Client: The target is pyrophosphatase PpaX from Catenibacterium.

Its sequence is: MINTDNVLLFDLDGTVLNTDELIFQSFRYTFKKLLPDYTLSEEELLSFLGPPLRDSFARFFSGDQVDEAVQIYRAYNHEKHNDYVTLYPHETEVLKKLHEKGIRMAVVTTKFKDAAVYGLKCAHLDQYFEIVIGSDEVTHGKPHPEAVLTAMKKMNVNKGYMIGDNVTDIQAGKNAGIKTIGVTWSLKGTEGLLDEHPDYMMESYDDLYDYLERM

The starting minibinder is: QETERERLIRELWRLLFRLEDRLEVRMYRGKPSERVERIKELARQAYRVINSDDLEEMREAIEEAKEFLN

The two are predicted to dock like this:
Amino acid sequence: MINTDNVLLFDLDGTVLNTDELIFQSFRYTFKKLLPDYTLSEEELLSFLGPPLRDSFARFFSGDQVDEAVQIYRAYNHEKHNDYVTLYPHETEVLKKLHEKGIRMAVVTTKFKDAAVYGLKCAHLDQYFEIVIGSDEVTHGKPHPEAVLTAMKKMNVNKGYMIGDNVTDIQAGKNAGIKTIGVTWSLKGTEGLLDEHPDYMMESYDDLYDYLERM
Amino acid sequence: QETERERLIRELWRLLFRLEDRLEVRMYRGKPSERVERIKELARQAYRVINSDDLEEMREAIEEAKEFLN
């Protein structure tokens, strides 16, 4: 029987929404527009996952061209969001089952809240998340626990799991004093996540459900 | 032909992309500041007015964001 006292706090990108291809296509498009003779390697594309967008472009462009690259990227990323964003296998079914069993769920993300809510609505997942804490609602970003603690305070709970695909997600959960779950599908690999000693590494949403049912 | 509403929404998105870029860098590298809080306020305002029918609020949000970014 699933323990309904534990809230589930999810990171958004890479955990709830698979945005990897959207990011890669947005970079490819921007380079096609501004540096069409340059062919991005897979290693270079993977290196763009994590650092600020501007810092990634500053490796290839200077001055006003970085500003232009950021604008082209963000416009394309927004326009093509629904073309490239996907969900993880059986995710909707599992989130629905957890919600129906009374498990309370929230999103804790580095995106602006409204951008995060937009993504959830486009994926038809917004109904499963009681609150969304965006970067615009906190003073300190992950790995600082503020966003996690803010979500828990608003939900009036003191137990839960922080679930994410980044080292900083695991660190934020630990810094908040709650349990942590890493995902195995991160394109940055699982070594960093494992080094943080999360309480569990989920292989799929079905695996998450089975884990929570055992606990 | 593009309506005034459509033009204002397009401009709001352009300014919002600039605000998001600045916030991302500052949150990644820096400490909280009054300038960071102003970026958050402007972004929240832009998101709110994009979904409204109030063109005057859209114009006001655009002017405030432009003043800050320039």

Consultant: All structures and binding effects discussed here are computed predictions, not measurements.

Client: How would Tyr28Phe change the binder's engagement with the target?

Consultant: It leaves predicted engagement about the same. In the binder's first helix, either ring rests against the target's loop residues Pro51 and Pro52, suggesting that the hydroxyl adds little. The starting design remains the baseline.

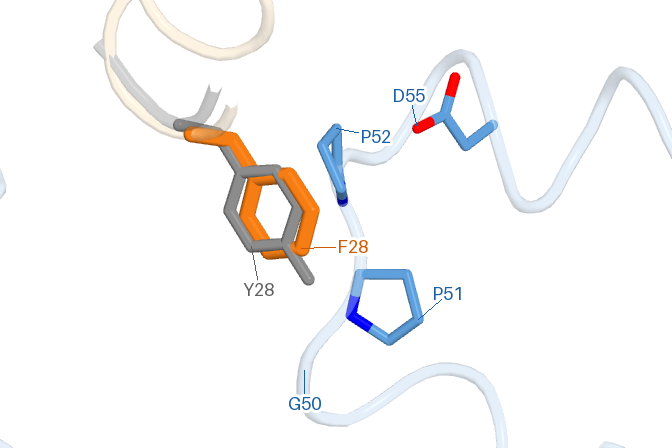
Tyr28Phe near target Gly50, Pro51, Pro52 and Asp55, with the old side chain gray, the new one orange and target residues blue. In every panel, a dashed line is a polar contact in that particular model; the text counts only contacts that most of the models share.

Client: Say whether Met27Glu hurts or helps binding.

Consultant: It hurts, in the prediction. Met27, in the first helix, skims target Ser135 and the loop from Val138 to Gly141. Glutamate finds no lasting partner, and binder Tyr28 loses its packing against both target prolines. A charge here may disturb how the helix sits.

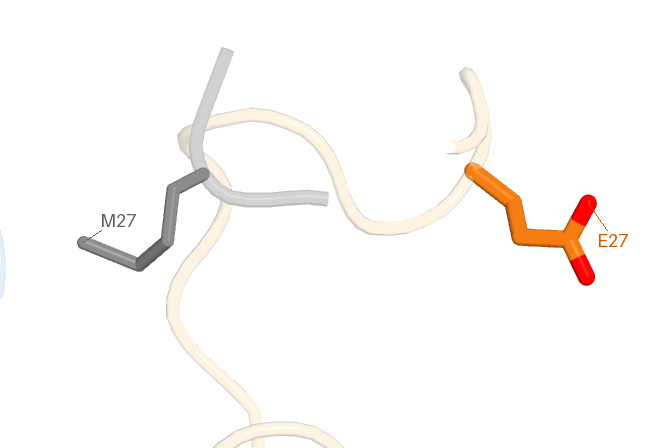
Met27Glu, with the old binder overlaid on the new pose and no target residue close enough to draw.

Client: Could you estimate whether Asp21Lys strengthens, weakens or preserves binding?

Consultant: It weakens it greatly, by this estimate. Asp21, in the first helix, packs against target Arg54 and Val70 and forms a salt bridge with that arginine. Lysine plausibly turns attraction into repulsion, but this candidate cannot be placed reliably, so its contacts are unknown.

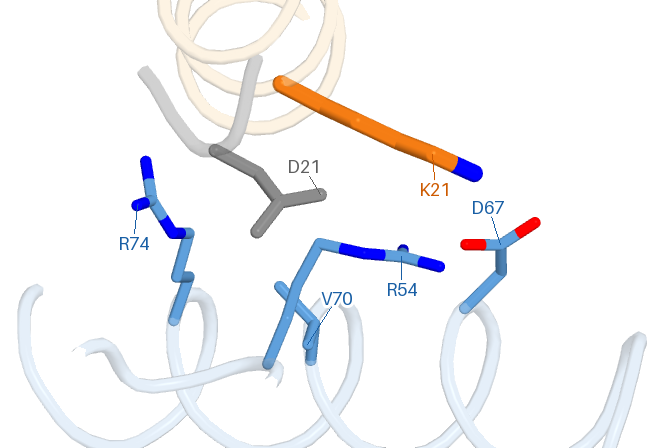
Asp21Lys with target Arg54, Asp67, Val70 and Arg74.

Client: How would Met27Tyr change engagement?

Consultant: It sharply weakens predicted engagement. Where methionine only skims the surface, tyrosine packs against target Ser135 and Gly141 and hydrogen-bonds to the Ser135 backbone. Binder Glu37 also gains a hydrogen bond to target Thr139. These added contacts do not explain the decline, and they show that a busier interface need not be a better one.

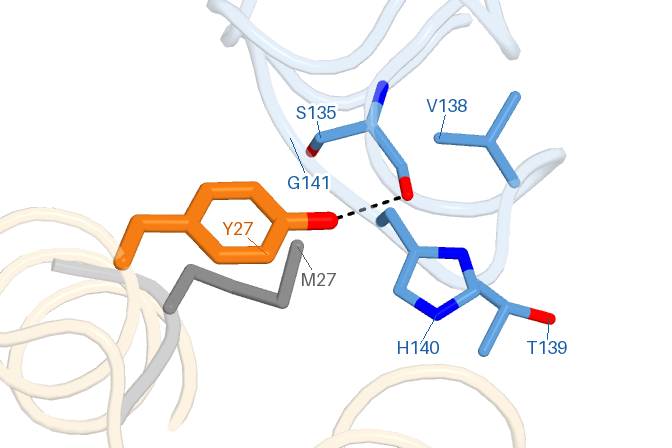
Met27Tyr with target Ser135, Val138, Thr139, His140 and Gly141.

Client: Does Ala43Gly hurt or help binding?

Consultant: It helps predicted binding, and this candidate becomes the baseline. Ala43, in the second helix, packs against target Phe112, while glycine only grazes it. Glycine usually costs helix stability, so the contacts offer no clear reason for the gain. Perhaps removing the methyl group lets the surrounding side chains settle more comfortably around that ring.

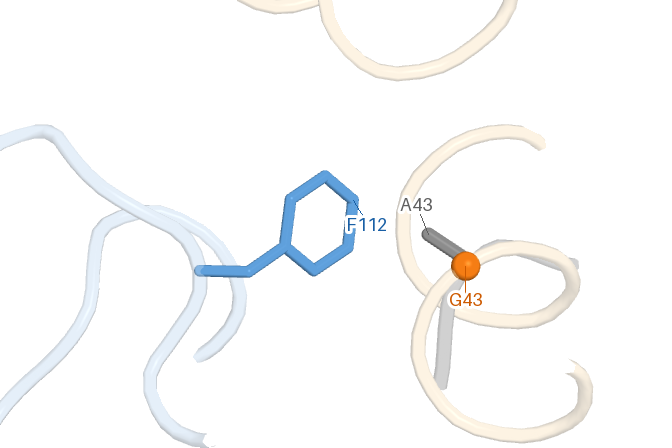
Ala43Gly with target Phe112.

Client: What is your best estimate for Phe17Ile: stronger, weaker or preserved binding?

Consultant: Much weaker, by this estimate. Phe17, in the first helix, lies across Gln71, Arg74, Ala75 and His78 on a target helix. Isoleucine no longer reaches His78, and binder Glu20 loses its salt bridge to target Arg74. A broad, flat ring seems to fit this surface in a way that a branched hydrophobic side chain cannot.

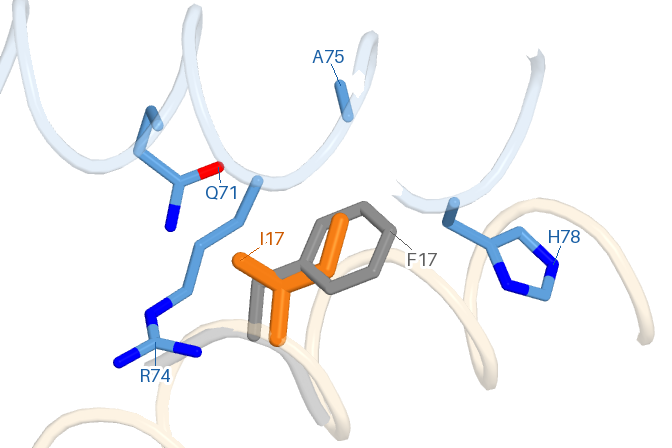
Phe17Ile with target Gln71, Arg74, Ala75 and His78.

Client: How would Ile39Glu affect engagement?

Consultant: It weakens modelled engagement. Either residue at this second-helix position only brushes target Phe112. Elsewhere, binder Arg44 gains a salt bridge to target Asp136, while binder Asp21 stops packing against target Arg54. Isoleucine may support the binder's own hydrophobic packing, a role that would suit a charge poorly.

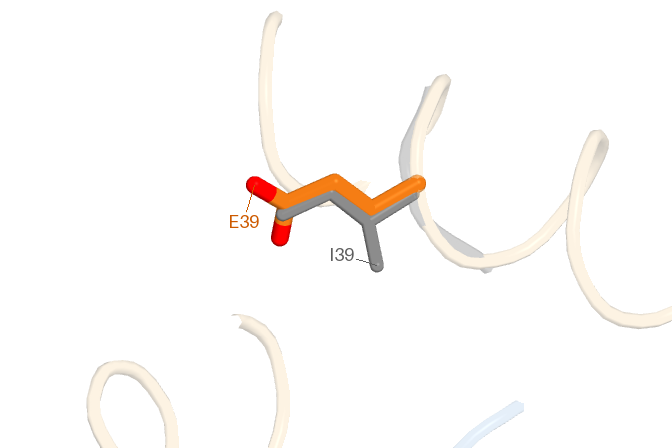
Ile39Glu, with no target residue near enough to show.

Client: Say whether Glu24Ser hurts or helps binding.

Consultant: It is predicted to hurt. Glu24, in the first helix, packs against target Pro52, hydrogen-bonds to the backbone of target Leu53 and forms a salt bridge with target Arg74. Serine keeps only faint contact with Pro52 and Arg74, probably because it lacks both the reach and the charge.

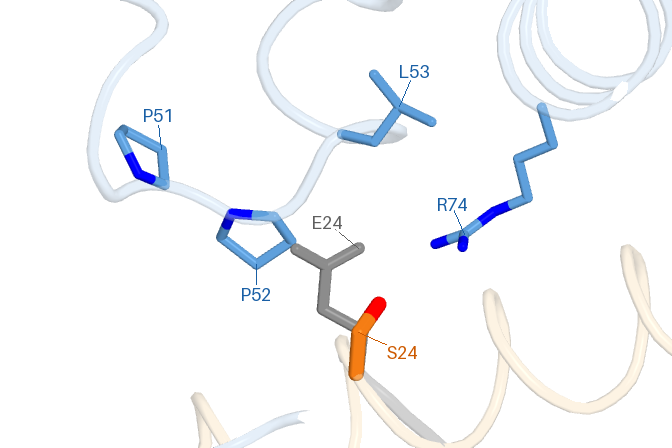
Glu24Ser with target Pro51, Pro52, Leu53 and Arg74.

Client: Would you expect Trp13His to strengthen, weaken or preserve binding?

Consultant: Weaken it, by this estimate. Trp13, in the first helix, leans against target His78. Histidine keeps that contact and adds a hydrogen bond to it. The larger tryptophan surface may be worth more than a polar bond that has to compete with water.

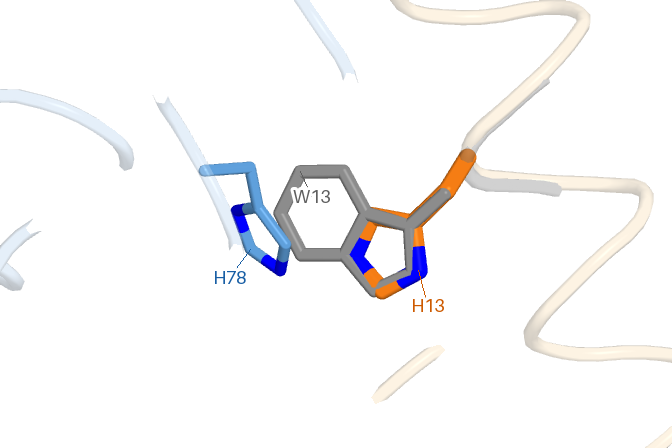
Trp13His with target His78.

Client: How would Phe17Ala change engagement?

Consultant: It greatly weakens predicted engagement. Alanine still meets target Arg74 but gives up Gln71, Ala75 and His78. Binder Arg18 now packs against target Gln71, and binder Glu20 hydrogen-bonds to target His78, without making up the loss. Together with the isoleucine result, this points to the aromatic ring as an anchor.

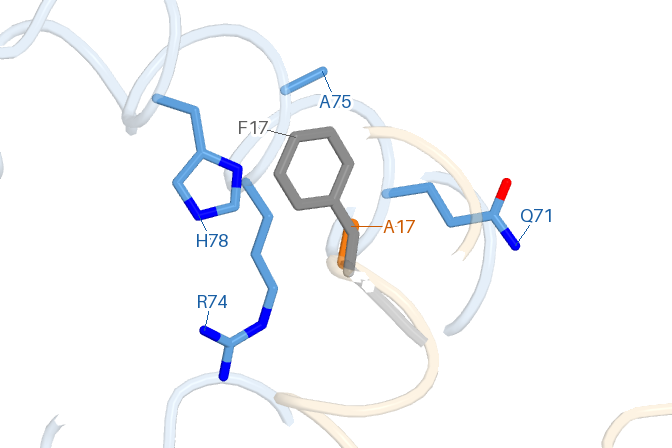
Phe17Ala with target Gln71, Arg74, Ala75 and His78.

Client: Does Gly43Trp hurt or help binding?

Consultant: It hurts modelled binding. Tryptophan packs against target Phe112 and Asp114, where glycine makes almost no contact, and binder Arg44 gains a salt bridge to target Asp136. However, binder Tyr47 loses target Phe112, and binder Met27 loses target His140. The bulk may displace its neighbours, which fits glycine also being preferred to alanine.

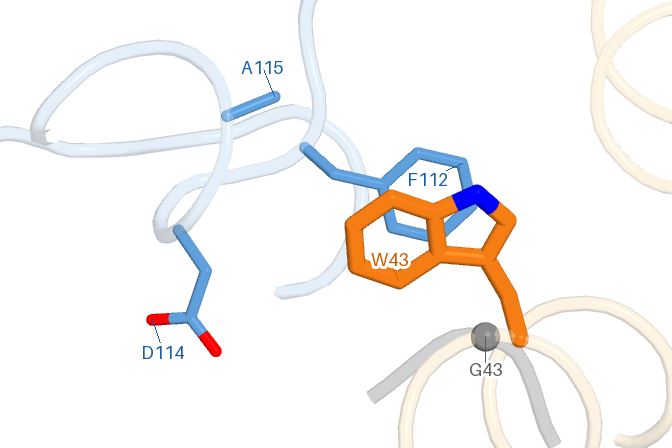
Gly43Trp with target Phe112, Asp114 and Ala115.

Client: Could you estimate whether Lys40Tyr strengthens, weakens or preserves binding?

Consultant: It weakens it severely, by this estimate. Lys40, in the second helix, packs against target Asp136 and hydrogen-bonds to the backbone of target Val138. A rigid ring may be unable to mimic that flexible, amine-tipped chain. With no trustworthy pose for this candidate, that explanation stays tentative.

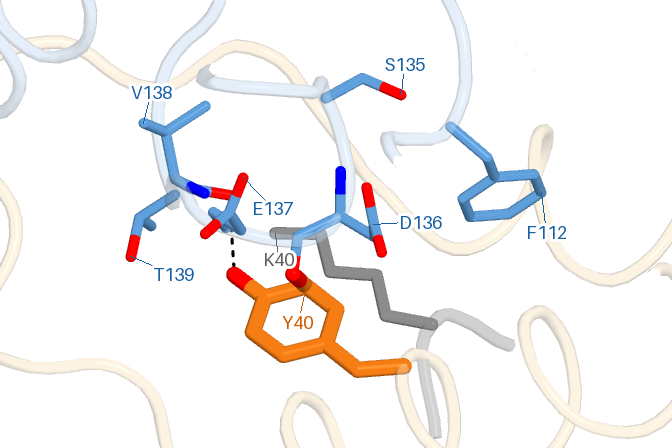
Lys40Tyr with target Phe112 and Ser135 through Thr139.

Client: How would Tyr28Ala change engagement?

Consultant: It weakens computed engagement. In the baseline, Tyr28 rests on target Pro52, which alanine scarcely reaches. Aromatic faces often pair well with proline, and since phenylalanine does about as well as tyrosine, the ring appears to be the useful part.

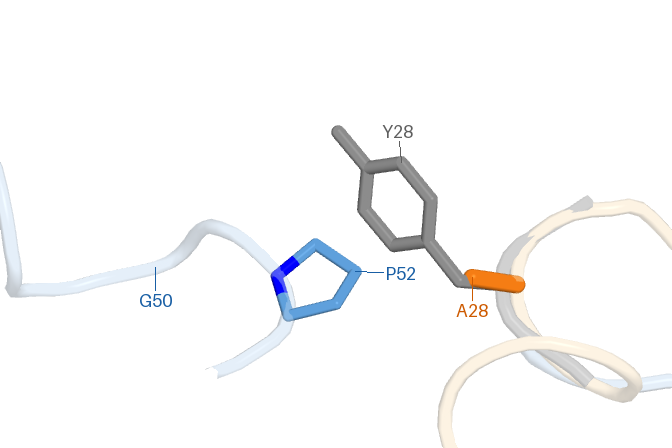
Tyr28Ala with target Gly50 and Pro52.

Client: Say whether Glu24Met hurts or helps binding.

Consultant: It hurts badly, in the prediction. Methionine loses the packing on target Pro52, the backbone bond to Leu53 and the salt bridge to Arg74, which it now merely grazes. Binder Phe17 also loses contact with target Gln71. Since both a short polar residue and a long nonpolar one fall behind, the site probably calls for a well-placed carboxylate.

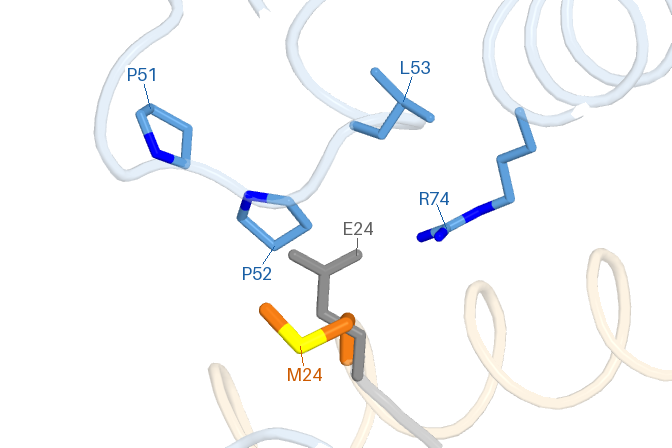
Glu24Met with target Pro51, Pro52, Leu53 and Arg74.

Client: What is your best estimate for Arg44Phe: stronger, weaker or preserved binding?

Consultant: Far weaker, by this estimate. Arg44, in the second helix, lies against target Asp136 and hydrogen-bonds to its backbone. Phenylalanine's ring cannot donate that bond and makes no stable target contact, which likely accounts for the drop. A salt bridge between binder Asp21 and target Arg74 also disappears.

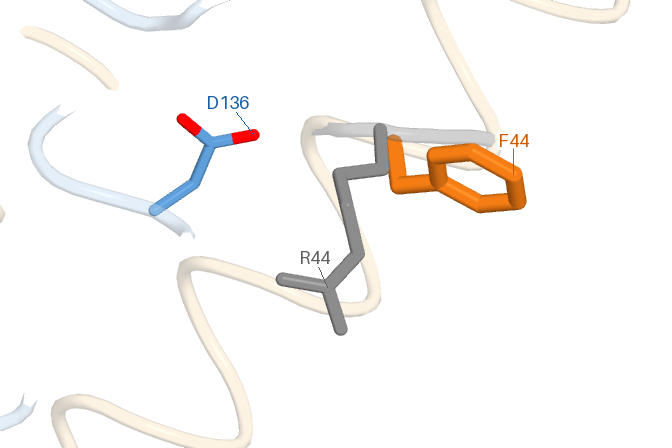
Arg44Phe with target Asp136.

Client: How would Leu69Phe change engagement?

Consultant: It strengthens predicted engagement, and this candidate becomes the baseline. Neither residue at this third-helix position holds a contact with the target, and binder Asp21 loses its salt bridge to target Arg74, so the interface does not explain the gain. Better packing within the binder is one possibility.

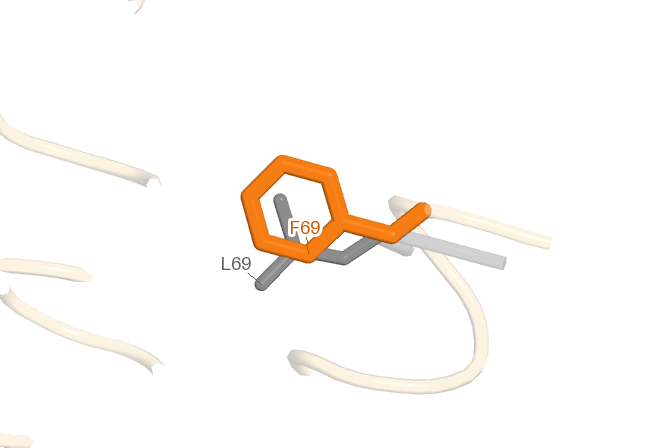
Leu69Phe, with no target residue close enough to draw.

Client: Which design comes out best overall?

Consultant: The one carrying Ala43Gly+Leu69Phe. It fares far better than the start in the predictions, and its interface is modelled with confidence.

Its sequence is: QETERERLIRELWRLLFRLEDRLEVRMYRGKPSERVERIKELGRQAYRVINSDDLEEMREAIEEAKEFFN

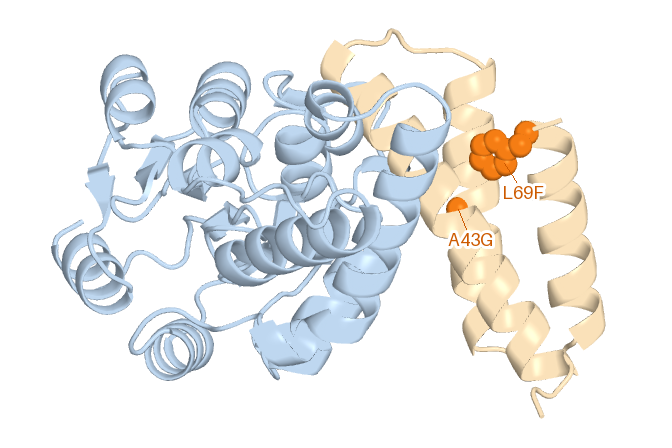
The whole final complex, with the target pale blue, the binder pale orange and Ala43Gly+Leu69Phe marked by orange spheres.

Client: What does this target want from a binder?

Consultant: Along the binder's first helix, the predictions favor aromatic and acidic side chains. Phe17 covers the target helix from Gln71 to His78, Trp13 meets target His78, and tyrosine or phenylalanine at position 28 lies on the target prolines. Asp21 pairs with target Arg54, while Glu24 engages target Arg74 and the Leu53 backbone.

On the second helix, they favor the long hydrogen-bond donors Lys40 and Arg44, which reach the target backbone at Val138 and Asp136. Glycine is preferred at position 43, beside target Phe112. Binder Glu20, Leu23 and Tyr47 pack around that ring, though no mutation tests them. Methionine at 27, isoleucine at 39 and phenylalanine at 69 are also preferred, despite little or no target contact.

The predictions argue against shrinking the aromatic anchors, removing or reversing the charges at 21 and 24, putting glutamate at 27 or 39, and placing bulky rings at 27, 40, 43 or 44, even where a ring adds contacts.